Tuning a nanobody against ThiS

The starting design was a 126-residue nanobody with all three CDR loops resting on ThiS, a thiamine biosynthesis protein from Capnocytophaga. All structures and effects on binding described here were computed by a prediction model, not measured.

Target sequence: MEITINNQSVHFEKQPLLEELVLSFTSGKINGIAVALNGKVIAKEQWTATLVNTSDNVLIITATQGG

Starting nanobody: QVQLQESGGGLVQAGGSLRLSCAASGSNLSFFPMGWYRQAPGKEREFVAGIARDGAAEYADSVKGRFTISRDNAKNTVYLQMNSLKPEDTAVYYCAVLRLTYRGGRYIPRDDPYYWGQGTQVTVSS

Structure prediction before any mutation:
């Protein structure tokens, strides 16, 4: 299955939970981030219960850290 | 189709060094955290080292200070540098494409990774 994460297509052999995508992308650094699935913001408490489907669009927005 | 191929195992004397490689084919794995596991005869497979997408590394207590995990995303390859080897390190070593979860206030790999490698034997003689 193919899932778009921050405008990049990523292949998954098994259907992921949203939590997995966020942890992989952020390397576990989840403080100060917001996550949207298909344009809807998903609260952190719901990440473990949110399955992501083929062709879904995930947007992960992180707070800017000093350079 | 994703395939993981480990290499670099072999027979080495205690105190010696080996460098394992895990070459991936079939997909770019730079998005995913990667890990090394090992299984000695009669024992359960155990975590050895993991490396996050950003390069941050985690190690089992038994290998801290002796082993170093690294990755080269341009080559789609993960490495395990093993120094100061002990007979207790004797095992088949596997690489894996990890799935992370939040448990007990920390991020840990799930028991069902996306892919396992075929394994490479490391034997450390006394």
């Amino acid at each position: 299955m193919e899932i778009t994460i921050n405008n990049q297509s990523v292949h998954f052999e098994k259907q992921p939970l949203l939590e997995e995508l966020v942890l992989s992308f952020t390397s576990g650094k989840i403080n100060g981030i917001a996550v949207a699935l298909n344009g809807k913001v998903i609260a952190k408490e719901q990440w473990t219960a949110t399955l992501v489907n083929t062709s879904d669009n995930v947007l992960i927005i992180t707070a800017t850290q000093g350079g | 189709q994703v395939q993981l191929q480990e290499s670099g195992g072999g027979l080495v004397q205690a105190g010696g060094s080996l460098r394992l490689s895990c070459a991936a084919s079939g997909s770019n794995l730079s998005f995913f955290p990667m890990g090394w596991y090992r299984q000695a005869p009669g024992k359960e497979r155990e975590f050895v080292a993991g490396i996050a997408r950003d390069g941050a590394a985690e190690y089992a207590d038994s290998v801290k200070g002796r082993f170093t995990i690294s990755r080269d995303n341009a080559k789609n390859t993960v490495y395990l540098q093993m120094n100061s080897l002990k007979p207790e390190d004797t095992a088949v070593y596997y690489c894996a494409v990890l799935r992370l979860t939040y448990r007990g206030g920390r991020y840990i790999p799930r028991d069902d990774p996306y892919y396992w490698g075929q394994g490479t034997q490391v034997t450390v003689s006394s």

Numbering runs sequentially along each chain, not by an antibody scheme. In CDR1, Phe31 and Phe32 covered a largely hydrophobic target patch that included Val10, Phe12 and Phe25. CDR2 sat where a target helix runs into the loop carrying Ser27 and Lys29. CDR3 spanned that helix and the charged target loop containing Glu13 and Lys14. Each variant was made from, and compared with, the best design so far, called the baseline.

R99K, in CDR3, pushed predicted binding downward. Arg99 had formed a salt bridge with target Glu20, despite the like charge of target Lys14 nearby. Lysine only grazed Glu20, and some CDR1 and CDR2 contacts disappeared too. Positive charge alone was apparently no substitute for arginine's reach and broad tip.

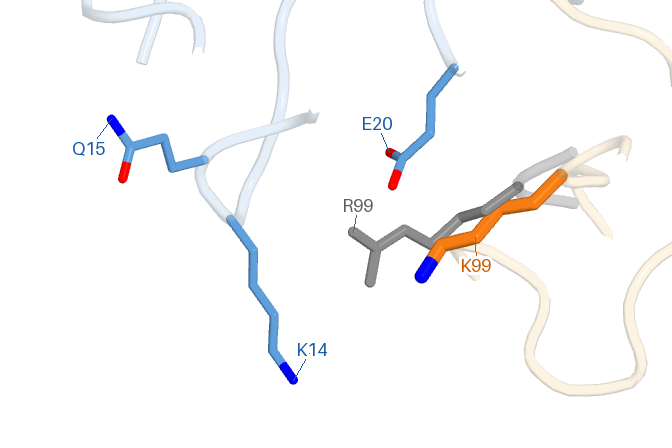
R99K beside target Lys14 and Glu20, with the old side chain gray, the new one orange and target residues blue. These views use one predicted model apiece and draw its polar contacts as dashes; some don't hold up in repeat predictions, and the text doesn't count them.

R53S, in CDR2, left the nanobody a far weaker predicted binder. Arg53 had lain against target Phe25 and hydrogen bonded to its backbone. With serine, the model found no reliable pose, perhaps because so short a side chain could do neither job.

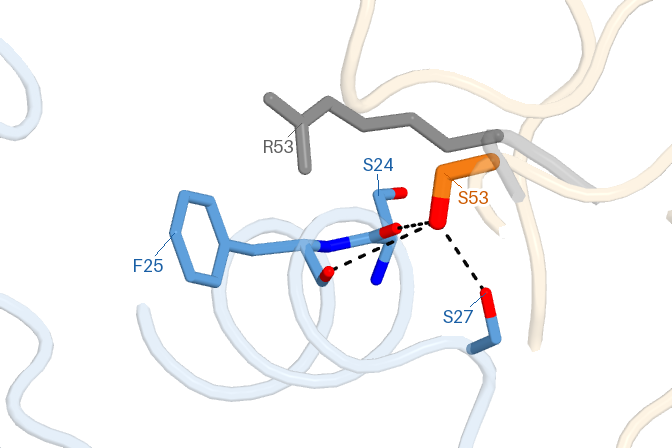
R53S near target Ser24, Phe25 and Ser27.

For F32M, in CDR1, the computed change in binding was a decrease. Methionine kept the contact with target Phe12 but traded Val10 for Ser24, while the binder's Phe31 lost touch with target Phe12 and Leu21. New hydrogen bonds elsewhere did not compensate, suggesting that the ring helped organize this hydrophobic cluster.

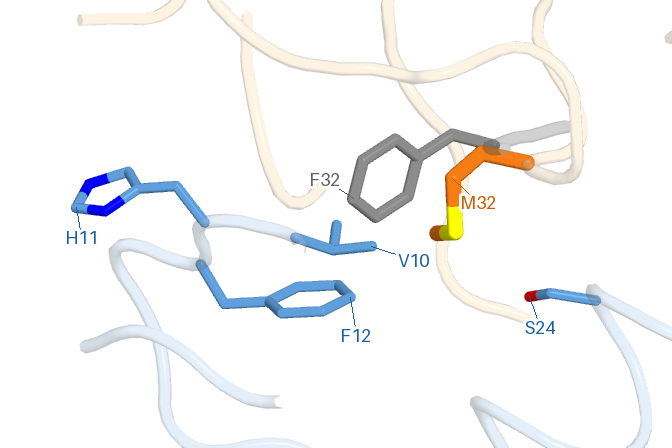
F32M among target Val10, Phe12 and Ser24.

According to the prediction, the Y114N variant bound far worse than the baseline. In CDR3, Tyr114 had rested on target Phe12 and Lys14 and hydrogen bonded to Glu20. The variant could not be placed with confidence, and asparagine may have been too short to span the site.

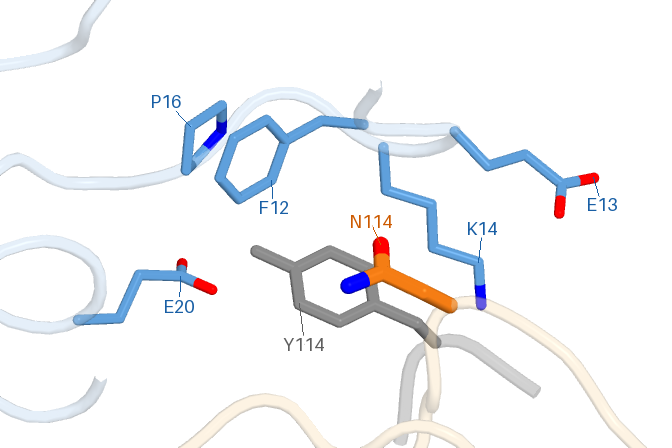
Y114N near target Phe12, Lys14 and Glu20.

With Y114Q, the modelled hold on the target tightened. Glutamine still lay against target Phe12 and Lys14, but replaced the Glu20 hydrogen bond with bonds to the backbone of Glu13 and Lys14. The binder's Arg99 also gained contact with Lys14. Being one carbon longer than asparagine probably let the amide reach that backbone. This variant became the baseline.

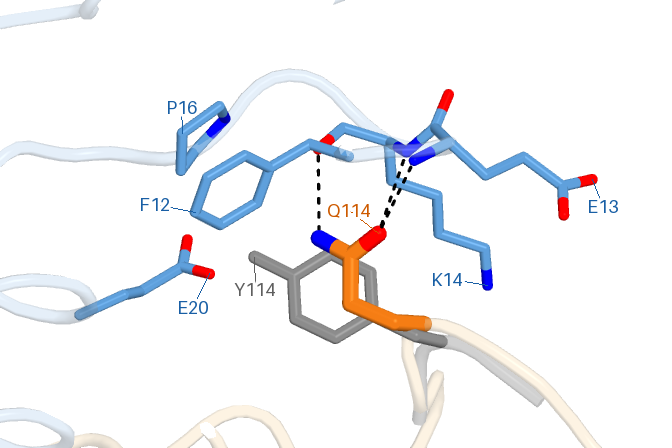
Y114Q beside target Phe12, Glu13, Lys14 and Glu20.

R53I + D54Q + P113Y drove predicted binding sharply downward. Besides Arg53, it replaced Asp54, which had touched target Ser27 and formed a salt bridge with Lys29, and CDR3's Pro113, whose backbone had hydrogen bonded to target Lys14. No dependable pose emerged, and the blame could not be divided.

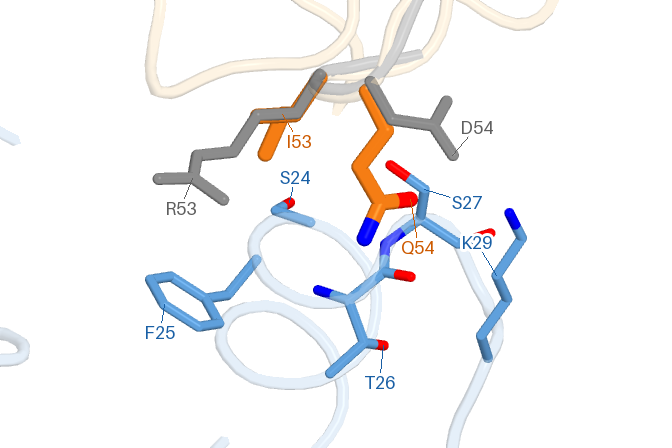
R53I + D54Q laid onto the earlier design's pose, near target Phe25, Ser27 and Lys29.

Y102V + P113V + Y115L, all in CDR3, made for a much weaker binder in the model. Tyr102 had only brushed target Glu19 and Leu23, whereas Tyr115 had hydrogen bonded to target His11 and leaned on Glu13. Losing two rings and a rigid proline may have unsettled the loop, but the pose was too uncertain to tell.

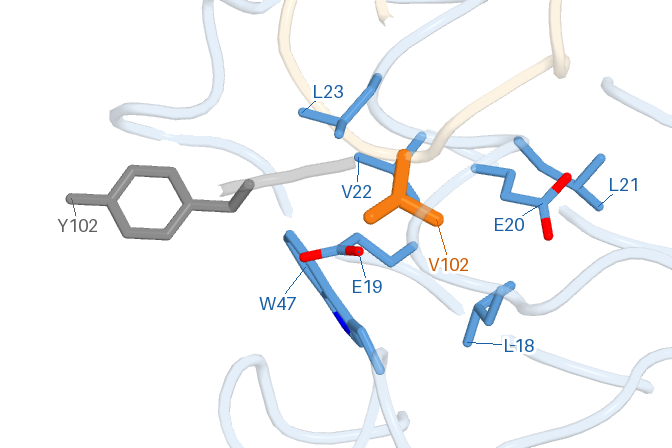
Y102V laid onto the earlier design's pose, near target Glu19 and Leu23.

The computed result of R53K + D54N + T101E was a large drop in binding, with no trustworthy pose. Thr101, in CDR3, had hydrogen bonded to target Glu19, so a glutamate there could have been repelled. The CDR2 swaps also altered the residues facing target Phe25 and Ser27, leaving the cause unresolved.

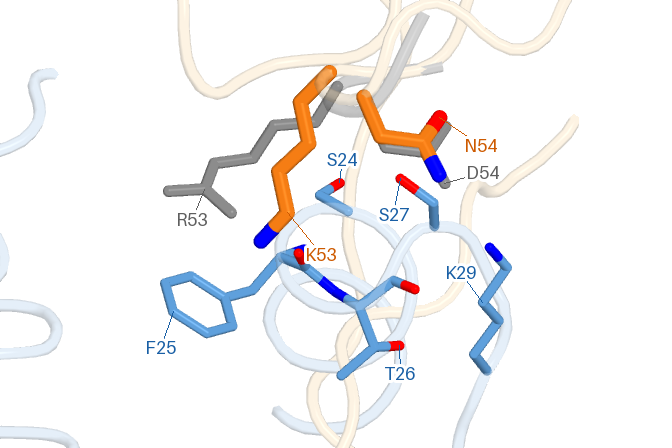
R53K + D54N laid onto the earlier design's pose, beside target Phe25, Ser27 and Lys29.

The Q114S variant was predicted to bind far worse than the baseline. The model could not settle on a placement. Like asparagine, serine is polar but short, and probably could not reach the target backbone at Glu13 and Lys14 as glutamine had.

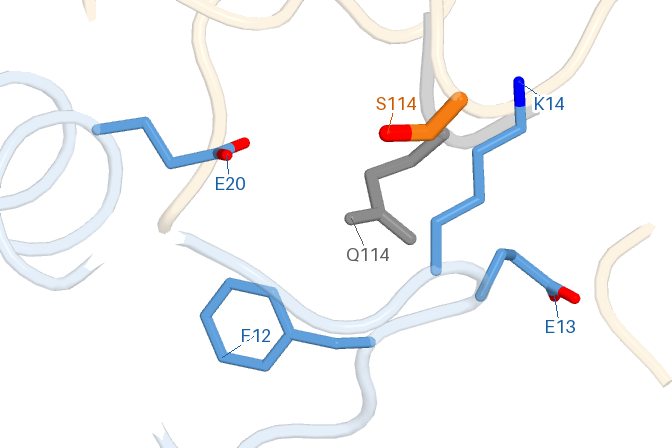
Q114S near target Phe12, Glu13 and Lys14.

With R53Q, the predicted hold loosened greatly, and the pose became uncertain. Glutamine can donate hydrogen bonds, but it lacks arginine's length and charge. Together with the serine result, this suggested that polarity alone was not enough beside target Phe25, where backbone carbonyls at the helix end could favor a long, positive side chain.

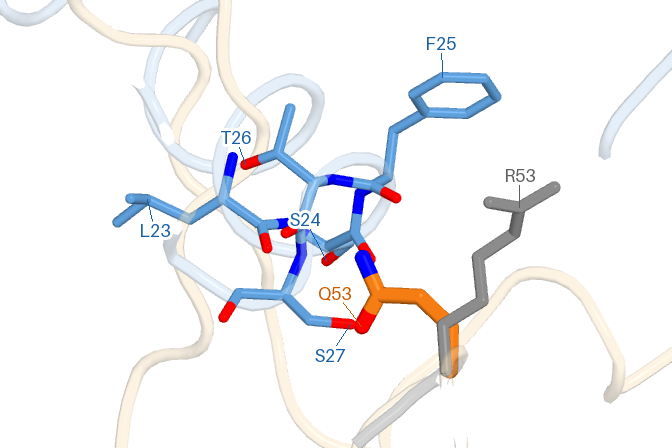
R53Q laid onto the earlier design's pose, near target Ser24, Phe25 and Ser27.

Q114F sent computed binding steeply downward and gave no convincing pose. Phenylalanine has nearly the bulk of the original tyrosine, but its side chain cannot make the hydrogen bonds of tyrosine or glutamine. Binder position 114 seemed to need both reach and a polar tip.

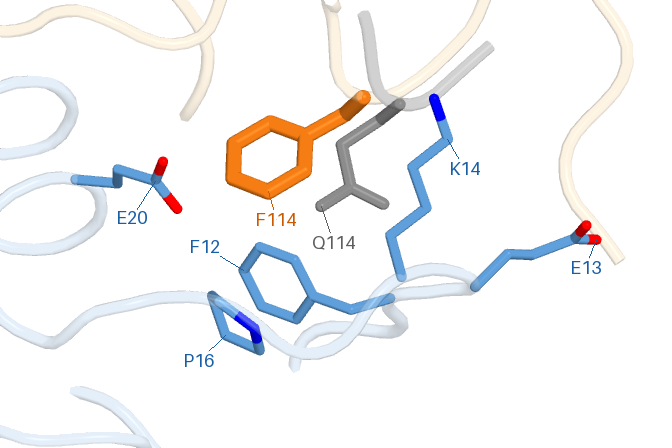
Q114F beside target Phe12, Lys14 and Glu20.

A52Q + D54N + Y115W left the nanobody a far stronger predicted binder. In CDR2, Gln52 settled against target Ser27, which alanine had hardly reached. Asn54 kept its packing and backbone hydrogen bond with Ser27 but gave up the salt bridge to target Lys29. In CDR3, Trp115 exchanged a hydrogen bond to target His11 for broad contact across His11, Phe12 and Glu13. Fuller packing plausibly outweighed the lost polar contacts, though no single swap could be credited. All three joined Y114Q in the baseline.

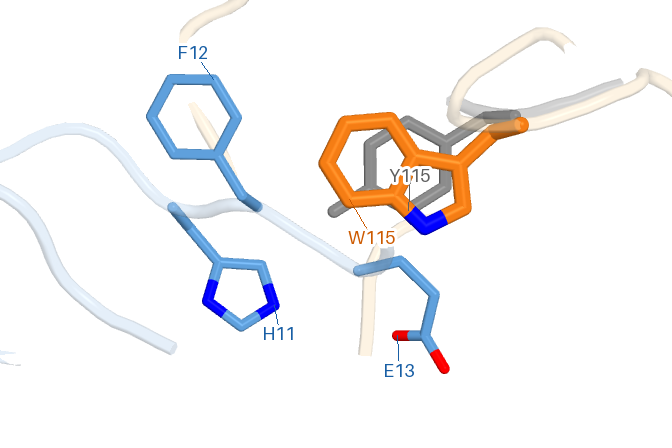
Y115W against target His11, Phe12 and Glu13.

For R53I + R99K + R110Y, the predicted change was a large decrease, without a reliable pose. Arg110, in CDR3, had only skimmed target Leu17. The other two swaps were likelier culprits, since they removed the arginines engaging target Phe25 and Glu20, both already sensitive to single swaps.

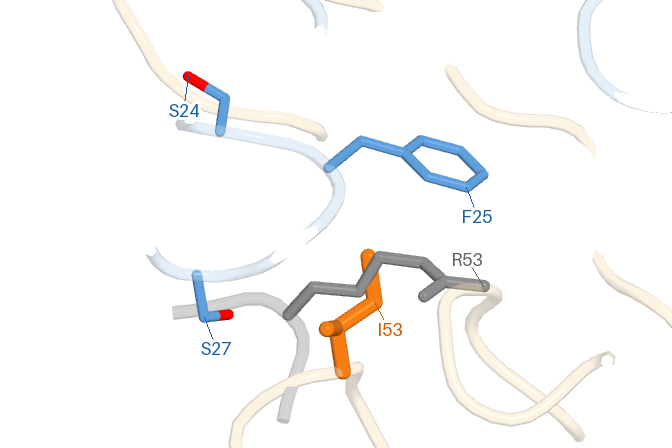
R53I near target Ser24, Phe25 and Ser27.

According to the model, the Y107Q variant bound much worse than the baseline. Tyr107, in CDR3, had covered target Leu23 and Gly28, and without it the placement was doubtful. A flat ring probably suited that leucine and glycine surface better than a flexible amide.

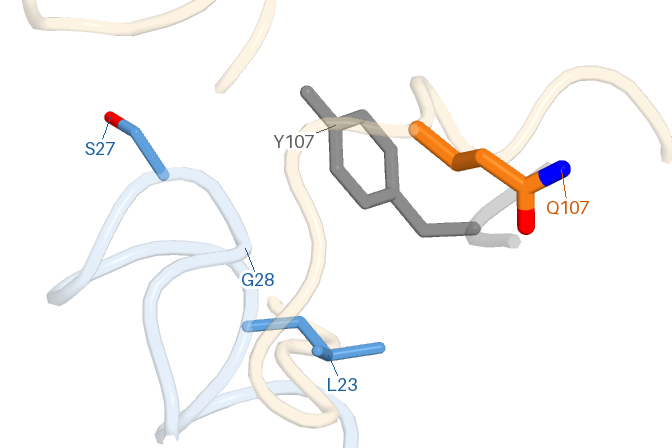
Y107Q laid onto the earlier design's pose, near target Leu23 and Gly28.

With N54A, the computed grip loosened sharply. Alanine made no steady contact where asparagine had held target Ser27, and the nanobody shifted. Its Arg53 lost a backbone hydrogen bond to that serine, and its Arg99 lost packing against target Lys14. Asparagine's side chain may have held CDR2 in position for its backbone bonds.

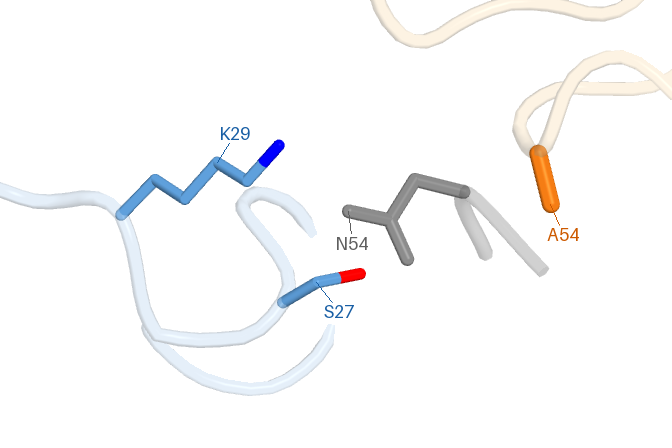
N54A beside target Ser27 and Lys29.

F32Y pushed predicted binding far downward. Phe32 had nestled against target Val10 and Phe12, and tyrosine added only a hydroxyl. That group may have been crowded or costly to bury, but there was no dependable pose to confirm it.

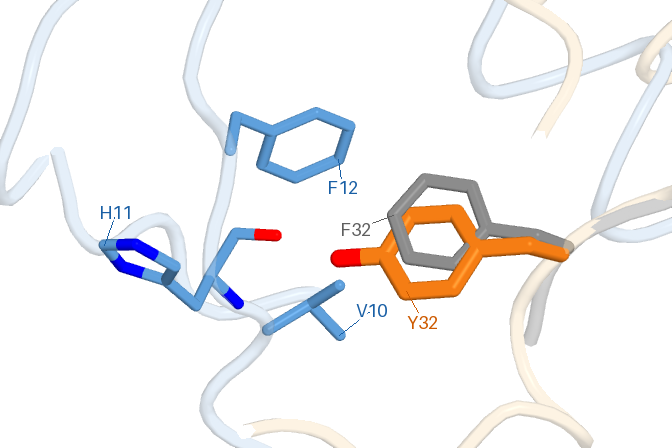
F32Y laid onto the earlier design's pose, near target Val10, His11 and Phe12.

The best design overall carried A52Q + D54N + Y114Q + Y115W. Its interface was modelled with confidence, and it was predicted to bind far better than the starting nanobody.

Final sequence: QVQLQESGGGLVQAGGSLRLSCAASGSNLSFFPMGWYRQAPGKEREFVAGIQRNGAAEYADSVKGRFTISRDNAKNTVYLQMNSLKPEDTAVYYCAVLRLTYRGGRYIPRDDPQWWGQGTQVTVSS

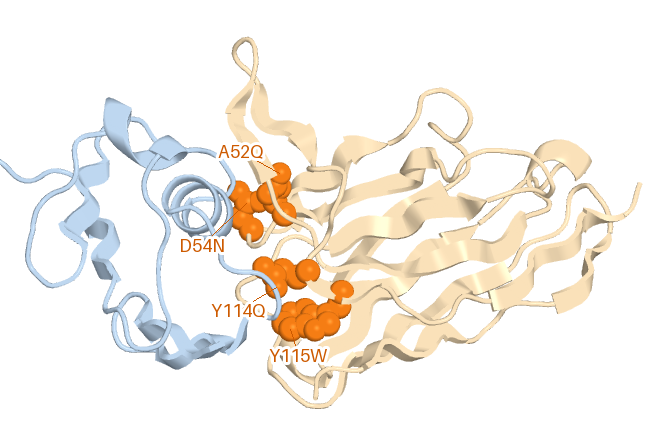
The whole final complex, with the target pale blue, the binder pale orange and the side chains that differ from the start as orange spheres.

Against this target, the predictions favor aromatic rings on the hydrophobic surfaces: binder Phe32 against target Val10 and Phe12, alongside the unvaried binder Phe31, and Tyr107 over target Leu23 and Gly28. They favor arginine at binder position 53 for the backbone of target Phe25, and at 99 for target Glu20. Position 114 does best with a long, polar-tipped side chain, especially glutamine reaching the backbone of target Glu13 and Lys14. The binder's Gln52, Asn54 and Trp115 are favored as a set, with the amides against target Ser27 and the large ring across His11 to Glu13. A salt bridge to target Lys29 appears dispensable.

The predictions argue against shortening either arginine, trimming binder position 54 to alanine, replacing the ring at 107 with an amide, or putting a short or nonpolar residue at 114. Even conservative swaps deserve caution, since lysine at 99 and methionine or tyrosine at 32 all lowered predicted binding.